The target is an Fe2OG dioxygenase domain-containing protein: MAAVPSEPDQHGLFDMPEPPREPVDLPSGARFLPDWLTMDQQQWIVRQYRQWRNGPVPPRRPRYGSGQMSVEMLSLGWHWAGNGFSRNAVDVNNARILPMPDWAVKVGRMVTGDPTYTPDSLLANHYGPGATMGMHRDADESSPAPVVSLSIGDTCRFRFGNAETRTKPYTDVELRSGDAFVFGGPARWNFHGVPRVLDGTAPDECGITGRLNITMRVTGMDS

The binder is a 124-residue nanobody, which starts out as: EVQLLESGGGEVQPGGSLRLSCAASGFTFSNYAMSWYRQAPGKQREWVSTIFYNGRAIYAESVKGRFTISRDNAKNTLYLQMSSLRAEDTAVYYCAKVTLIMTDSGSWTNIYYWGQGTLVTVKP

The predicted pose of the binder on its target:
């Protein structure tokens, strides 16, 4: 026997547009750009990530000391191995990594508002259930150029801190699918992390489970 | 739908000034780079200036020091302040939204959404 359908809500969410997201209070040099990627762009990037996973250097969870990161990572351009950059995947299979995509450089220029910005490393971070990233800063680069972050999939709580400590003060930002975040200038060396990913929040149309983060950087290796 | 409506064109003597405006709707104006292009009779459309979301501006060499691009994100309006105008500046001026689109070859390219244009005539 089929259940009797409920009456639809008379003043349901269909009648009201989602309110615009307010800018968060961030330190100078950090900028949150909500809804920057269209859904078509998000889907296209997810397809690229799937191709990269099946390419010459598969993703892995980097090791450090006796531990292992909970996030799957792969690099393009310059390979990040937890302690520096290489053209080869020294912590995986020592294969030559794929080059920095031209499209990512174009995106980086638009997000930073700097037509001379030329990132040479792309790091894809894929968060599965329970994955987090502790407070750290991106200090393996010799270049002070901005870091660009694109988020696709599950919403995360992103913690953006200060340059002195891994603790307060910090600002938490919800980064949802399609959001961009950039930090540079006075904020370039600030600690940041992902204390939580909100499982199952990805738009169905994205075609990915978990959270995919695309991080672009200028390593300084080609100086 | 993206709509861009230019205004402020007209006739001016050499050395004069004009301010062009472009009213934008149908997209989140504050997220996008905006450009001015111009097309003189019988010539190809040429880039004049671009302003990024953060206010950084770049200019074609032929207009540096004479033209100033600006934006008012609260009013969804793009501006071009033109001064020291020359006969060579005579053209239809177009406002453009710059967007990245994915190609079949796996690259991304700029595409432009154009307004209808506004005519600037600098008398000889």
């Amino acid at each position: 026997m089929a259940a009797v359908p409920s009456e639809p809500d008379q003043h349901g969410l269909f009648d009201m547009p989602e309110p615009p997201r307010e800018p968060v209070d961030l330190p100078s040099g950090a900028r949150f750009l909500p809804d920057w990627l269209t859904m078509d762009q998000q889907q296209w990037i997810v397809r690229q990530y799937r191709q990269w996973r099946n390419g010459p250097v598969p993703p892995r969870r980097p090791r450090y000391g006796s531990g292992q990161m909970s996030v799957e990572m792969l690099s393009l351009g310059w390979h990040w191995a937890g302690n520096g950059f290489s053209r080869n995947a020294v912590d995986v299979n020592n294969a030559r990594i794929l080059p920095m995509p031209d499209w990512a450089v174009k995106v980086g220029r638009m997000v930073t508002g700097d037509p001379t910005y030329t990132p040479d490393s792309l790091l894809a971070n894929h968060y599965g259930p329970g994955a987090t990233m502790g407070m750290h800063r991106d200090a393996d680069e010799s270049s002070p150029a901005p870091v660009v972050s694109l988020s696709i999939g599950d919403t995360c709580r992103f913690r953006f801190g200060n340059a002195e400590t891994r603790t307060k003060p910090y600002t938490d930002v919800e980064l949802r699918s399609g959001d961009a975040f950039v930090f540079g200038g006075p904020a370039r060396w600030n600690f940041h992390g992902v204390p939580r990913v909100l499982d199952g929040t990805a738009p169905d149309e994205c075609g990915i489970t978990g959270r995919l983060n695309i991080t672009m950087r200028v390593t300084g290796m080609d100086s | 739908e993206v709509q861009l409506l230019e205004s402020g064109g007209g006739e001016v003597q050499p050395g004069g000034s004009l301010r062009l405006s472009c009213a934008a709707s149908g997209f989140t104006f504050s997220n996008y780079a905006m450009s001015w292009y111009r097309q003189a009779p019988g010539k190809q459309r040429e880039w004049v200036s671009t302003i990024f979301y953060n206010g950084r501006a770049i200019y074609a060499e032929s207009v540096k020091g004479r033209f100033t691009i600006s934006r008012d994100n609260a009013k969804n309006t793009l501006y071009l302040q033109m001064s020291s105008l020359r006969a060579e500046d005579t053209a239809v001026y177009y406002c453009a939204k710059v967007t990245l689109i994915m190609t079949d070859s796996g690259s991304w390219t700029n595409i432009y959404y154009w307004g209808q244009g506004t005519l600037v005539t600098v008398k000889p």

The site combines helices with neighboring loops and strands. The nanobody's CDR3 lies against the helices carrying target residues Gln41, Trp44 and Val107. CDR2 meets the target's stretch from Val111 to Pro115, and CDR1 sits by its Pro34 loop. Numbering runs sequentially along each chain and follows no antibody scheme.

All structures and binding outcomes here are computed, not measured, so they may be mistaken. Each mutant is compared with the parent, meaning the best design up to that point.

With W108I in place, the binder is predicted to underperform the parent. Trp108 in CDR3 rests against the target's Gln41, Trp44, Ile45, Trp103 and Val107, and makes a backbone hydrogen bond to Lys106. Isoleucine is also hydrophobic, but probably too small to span this patch as an indole ring does. The mutant has no reliable pose from which to read new contacts, and tryptophan stays.

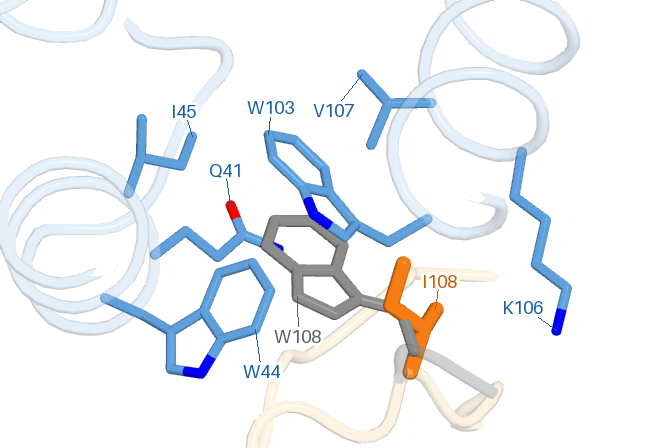
W108I, with the old side chain in gray, the new one in orange, and target residues including Trp44, Ile45 and Trp103 in blue. Here and below, any dashes link polar atoms that lie close in one sampled model; the discussion ignores those that don't recur across predictions.

Due to L100S, the modelled interaction is undermined. Leu100, also in CDR3, hydrogen bonds through its backbone to the target's Gln41 and leans on Lys106 and Val107. Where the mutant sits is uncertain, but a small, polar serine would likely give up that nonpolar contact. The parent is unchanged.

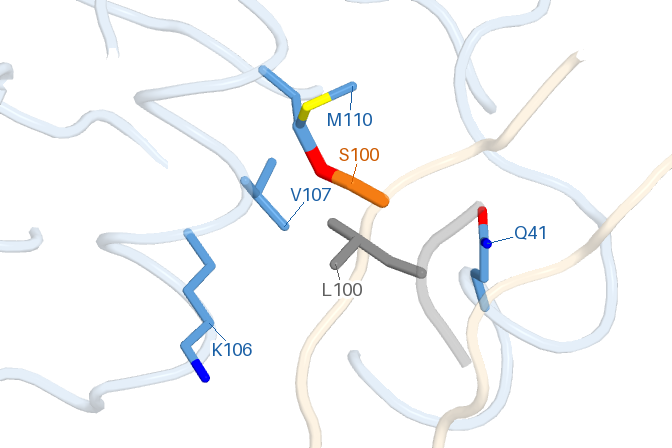
L100S beside target residues Gln41, Lys106, Val107 and Met110.

The N31I mutant is expected to bind the target more avidly than the parent. In CDR1, Asn31 forms a hydrogen bond to the backbone of the target's Pro34. Isoleucine trades that bond for contact with Pro23 and Trp36. Covering those nonpolar rings plausibly pays better than a hydrogen bond that water could also supply. N31I is carried forward.

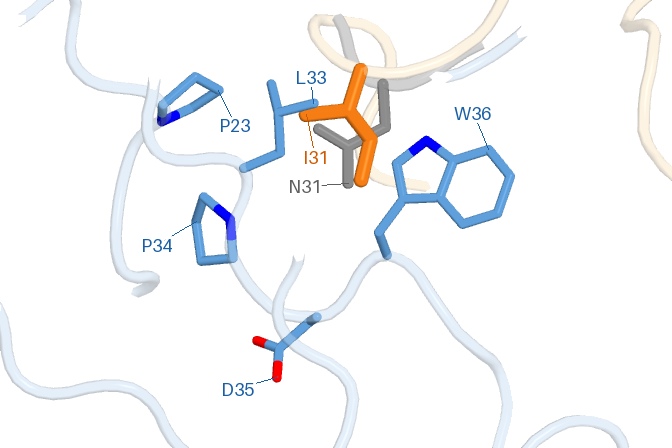
N31I among target residues Pro23, Pro34 and Trp36.

With N54S in place, the binder falls far short of the parent in the prediction. Asn54 in CDR2 hydrogen bonds to the target backbone at Thr112, at the end of a helix. Serine can form hydrogen bonds too, but it is shorter and may not reach. No dependable structure is available to check this, and asparagine is kept.

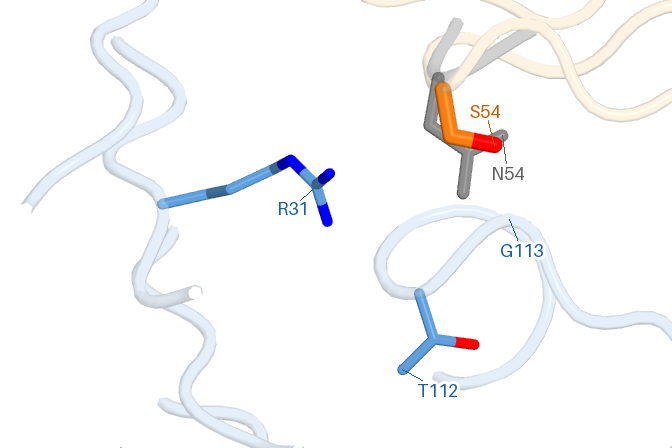
N54S laid onto the parent's pose, near target residues Arg31, Thr112 and Gly113.

G106T leaves the predicted interaction essentially undisturbed. The binder's Gly106, in CDR3, only grazes the target's Trp44, and threonine merely brushes Trp44 and Trp103. Nearby, binder residues Asp104 and Ser105 gain backbone hydrogen bonds to the target's Trp44 and Gln48, respectively. The contacts don't explain why these bonds bring no clear benefit. The parent keeps its glycine.

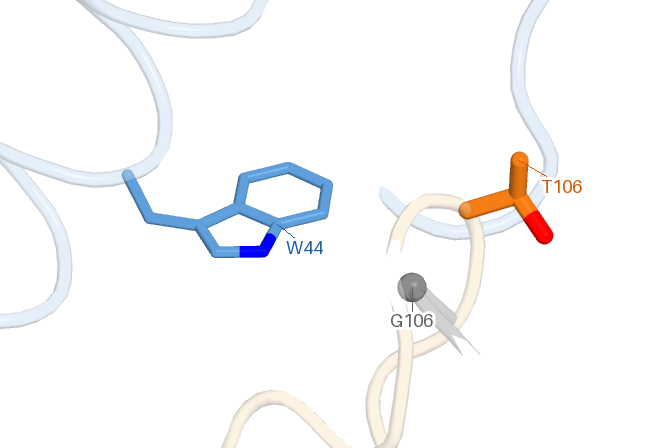
G106T next to the target's Trp44.

The G106D mutant is expected to bind less avidly than the parent, and is set aside. Glycine has little contact to lose, and the mutant cannot be placed with confidence. Since threonine is tolerated here, simply having a side chain is unlikely to be the trouble. Aspartate's charge may be costly so close to the target's aromatic rings.

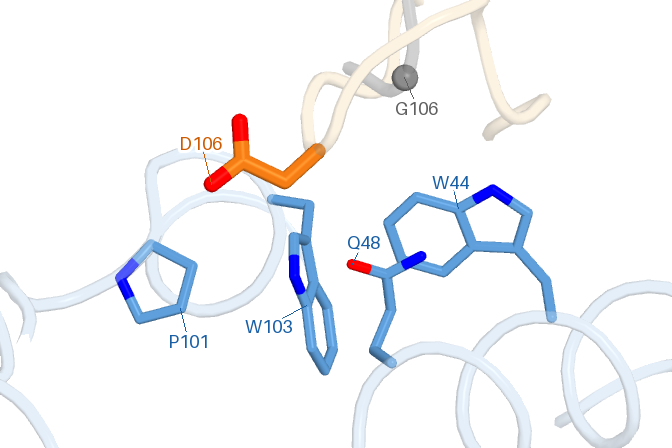
G106D with target residues Trp44, Gln48, Pro101 and Trp103.

With W108V in place, the binder is predicted to underperform the parent by a wide margin. Valine is smaller still than isoleucine, and would presumably leave more of the surface around the target's Trp44, Ile45 and Trp103 uncovered. The modelling settles on no convincing arrangement, and Trp108 remains.

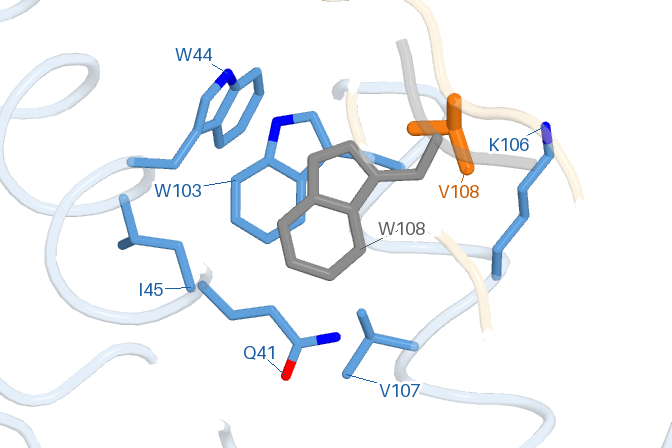
W108V overlaid on the parent's pose, facing target residues Trp44, Ile45, Trp103 and Val107.

Due to F52M, the computed interaction is badly undermined. Phe52 in CDR2 lies against the target's Gly113 and Pro115. Glycine leaves its backbone accessible and proline presents a ring, both good partners for a flat aromatic face. Flexible methionine probably cannot reproduce that fit, though its own contacts are unresolved. The substitution is dropped.

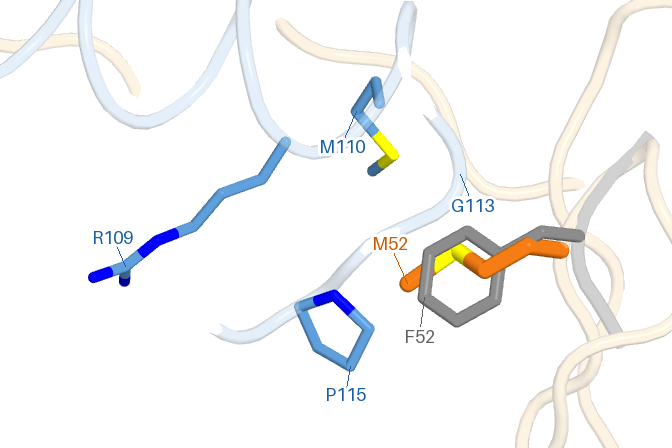
F52M beside target residues Met110, Gly113 and Pro115.

The W108M mutant should, by prediction, bind far less avidly than the parent. It yields no trustworthy pose to replace tryptophan's contacts with the target helices, and is not kept. Methionine is longer than isoleucine or valine, so reach alone seems insufficient. The breadth and rigidity of the indole are the likelier requirements.

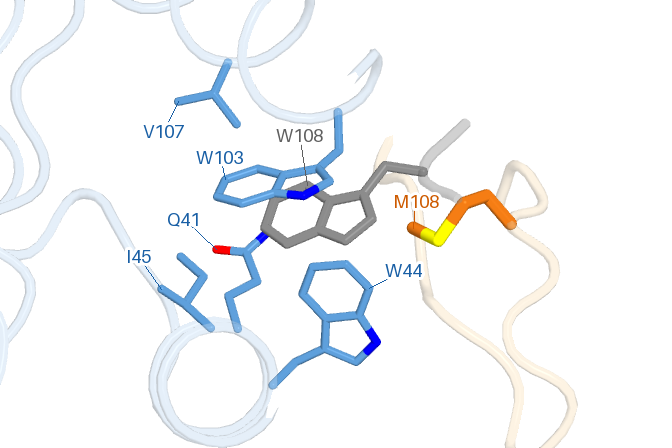
W108M laid onto the parent's pose, among target residues Gln41, Trp44, Ile45 and Trp103.

With F52S in place, the modelled binder trails far behind the parent. Serine offers almost no nonpolar surface to set against the target's Gly113 and Pro115, and the mutant's placement is unclear. A hydrophobic and a polar replacement have now both fared poorly, which suggests that the ring itself matters. Phe52 stays.

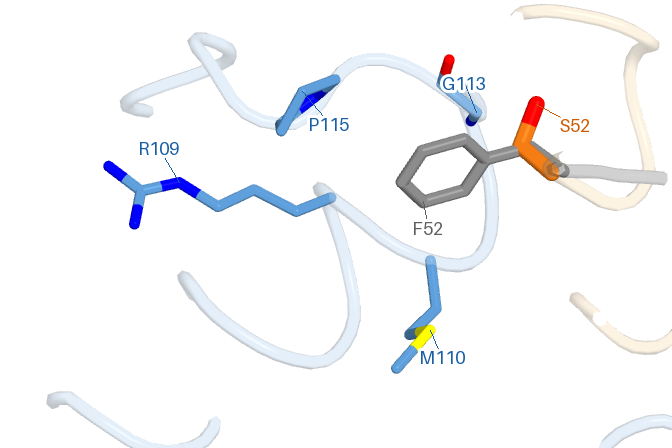
F52S overlaid on the parent's pose, near target residues Met110, Gly113 and Pro115.

Due to L100Y, the predicted interaction is severely weakened. In this parent, Leu100 nestles against the target's Lys106, Val107 and Met110 while its backbone bonds to Gln41. Tyrosine's long, rigid ring may crowd that space or bury its hydroxyl without a partner. Lacking a credible pose, neither idea can be confirmed. Leucine is retained.

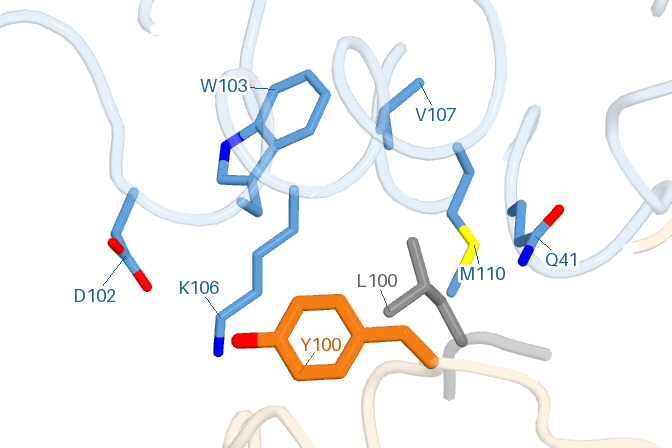
L100Y laid onto the parent's pose, with target residues Gln41, Lys106, Val107 and Met110.

The Y32R mutant is expected to bind far more avidly than the parent. Tyr32 in CDR1 hardly reaches the target's Asp35 and Trp36. Arginine hydrogen bonds to the backbone of both and lies against Trp36. Although an aspartate is involved, the modelled bonds go to its main chain, so the gain likely comes from arginine's reach and hydrogen bond donors. Elsewhere, the binder's Arg56 loses its packing against the target's Asp114. Y32R joins N31I in the parent.

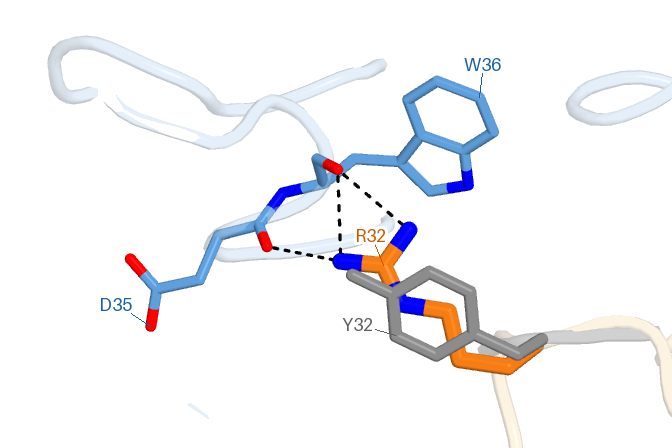
Y32R alongside target residues Asp35 and Trp36.

With L100E in place, the binder is computed to do much worse than the new parent. Glutamate might look like a partner for the target's Lys106, but it would also bring a charge to where leucine meets nonpolar Val107. No firm pose emerges, and leucine stays. Together with serine and tyrosine, this points to a need for a medium-sized hydrophobic side chain.

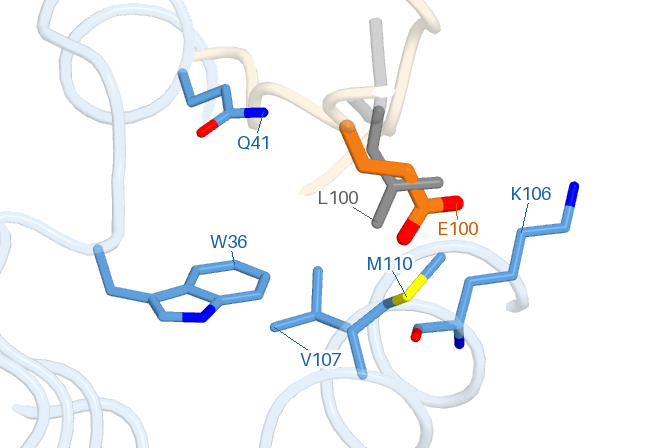
L100E overlaid on the parent's pose, near target residues Gln41, Lys106 and Val107.

Due to W108P, the modelled interaction is greatly undermined. Proline removes the indole that covers the target's helical patch. It also constrains the backbone, which could distort CDR3 and disturb the hydrogen bond to the target's Lys106. The mutant's geometry is uncertain, but losing the indole is common to every substitution here and may be explanation enough. The parent stands.

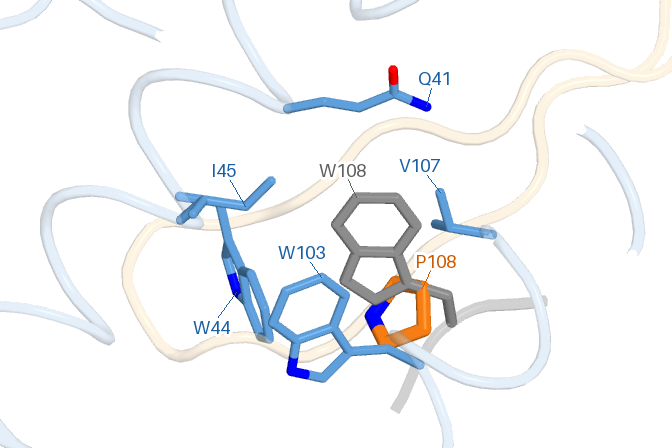
W108P laid onto the parent's pose, facing target residues Trp44, Ile45, Trp103 and Val107.

The R56H mutant is predicted to bind more avidly than the parent. Arg56 in CDR2 forms a salt bridge with the target's Asp114 and touches Pro115, whereas histidine keeps only the proline contact. The contacts alone don't account for the improvement. Perhaps the salt bridge fails to repay the cost of desolvating and immobilizing arginine, while a compact ring suits proline well. R56H is carried forward.

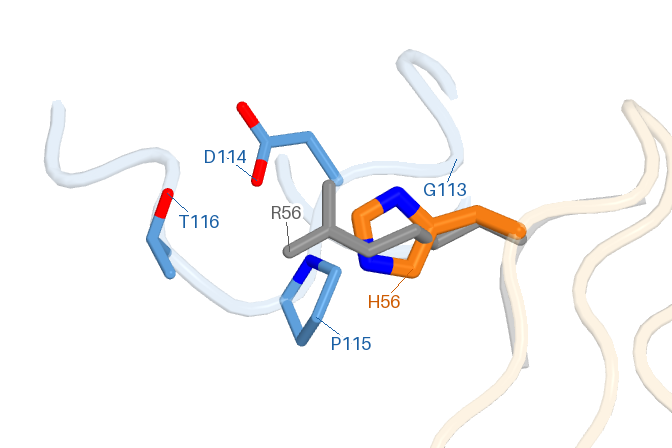
R56H beside target residues Gly113, Asp114, Pro115 and Thr116.

With I31F in place, the binder is expected to underperform the parent substantially. Ile31 now contacts the target's Pro23, Leu33 and Trp36. Phenylalanine keeps Leu33 and picks up Pro34, but loses Pro23 and Trp36. Next door, the binder's Arg32 also loses its hydrogen bond to the target's Asp35 backbone. The larger ring seems to compromise both its own fit and its neighbor's, so isoleucine is kept.

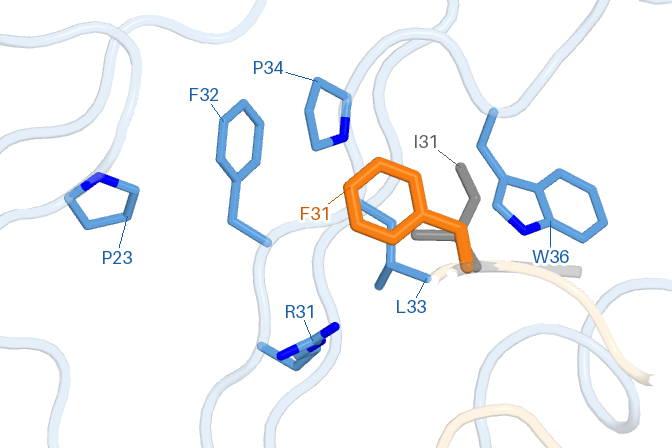
I31F among target residues Pro23, Leu33, Pro34 and Trp36.

The best design of the series is N31I+Y32R+R56H, which has a confidently modelled interface and is predicted to bind far better than the starting nanobody.

Its sequence is: EVQLLESGGGEVQPGGSLRLSCAASGFTFSIRAMSWYRQAPGKQREWVSTIFYNGHAIYAESVKGRFTISRDNAKNTLYLQMSSLRAEDTAVYYCAKVTLIMTDSGSWTNIYYWGQGTLVTVKP

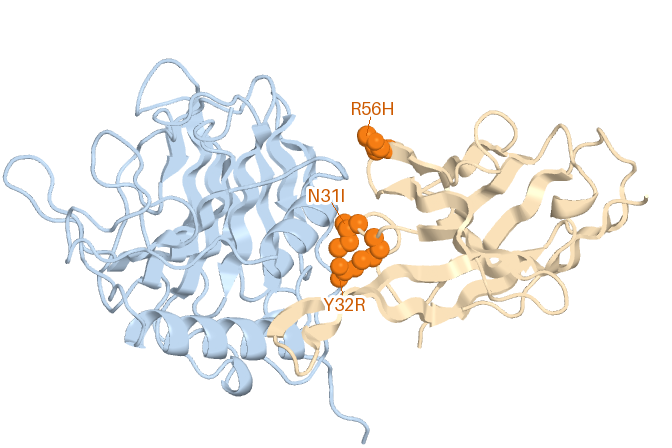
The final complex, with the target in pale blue, the binder in pale orange, and the side chains of N31I+Y32R+R56H as orange spheres.

Against this target, the predictions favor closely fitted nonpolar side chains, supported by hydrogen bonds to the target's backbone. In CDR3, that means a broad tryptophan at 108 for the target's Trp44, Ile45 and Trp103, and a medium-sized leucine at 100 for its Lys106 and Val107. In CDR2, they favor an aromatic Phe52 and a compact His56 by the target's Pro115, with Asn54 reaching the backbone of Thr112 and Gly113. In CDR1, they favor a branched hydrophobic Ile31 beside Arg32, whose long side chain bonds to the target backbone at Asp35 and Trp36. The binder's Tyr53 and Met102 also sit in the interface, but no mutant tests them.

The predictions argue against smaller, nonaromatic residues at binder positions 52 and 108, serine at 54, polar or charged residues at 100, and bulky rings at 31 or 100. Binder position 106 accepts glycine or threonine but fares worse with aspartate. The salt bridge to the target's Asp114 appears dispensable, since the design without it has the better predicted binding.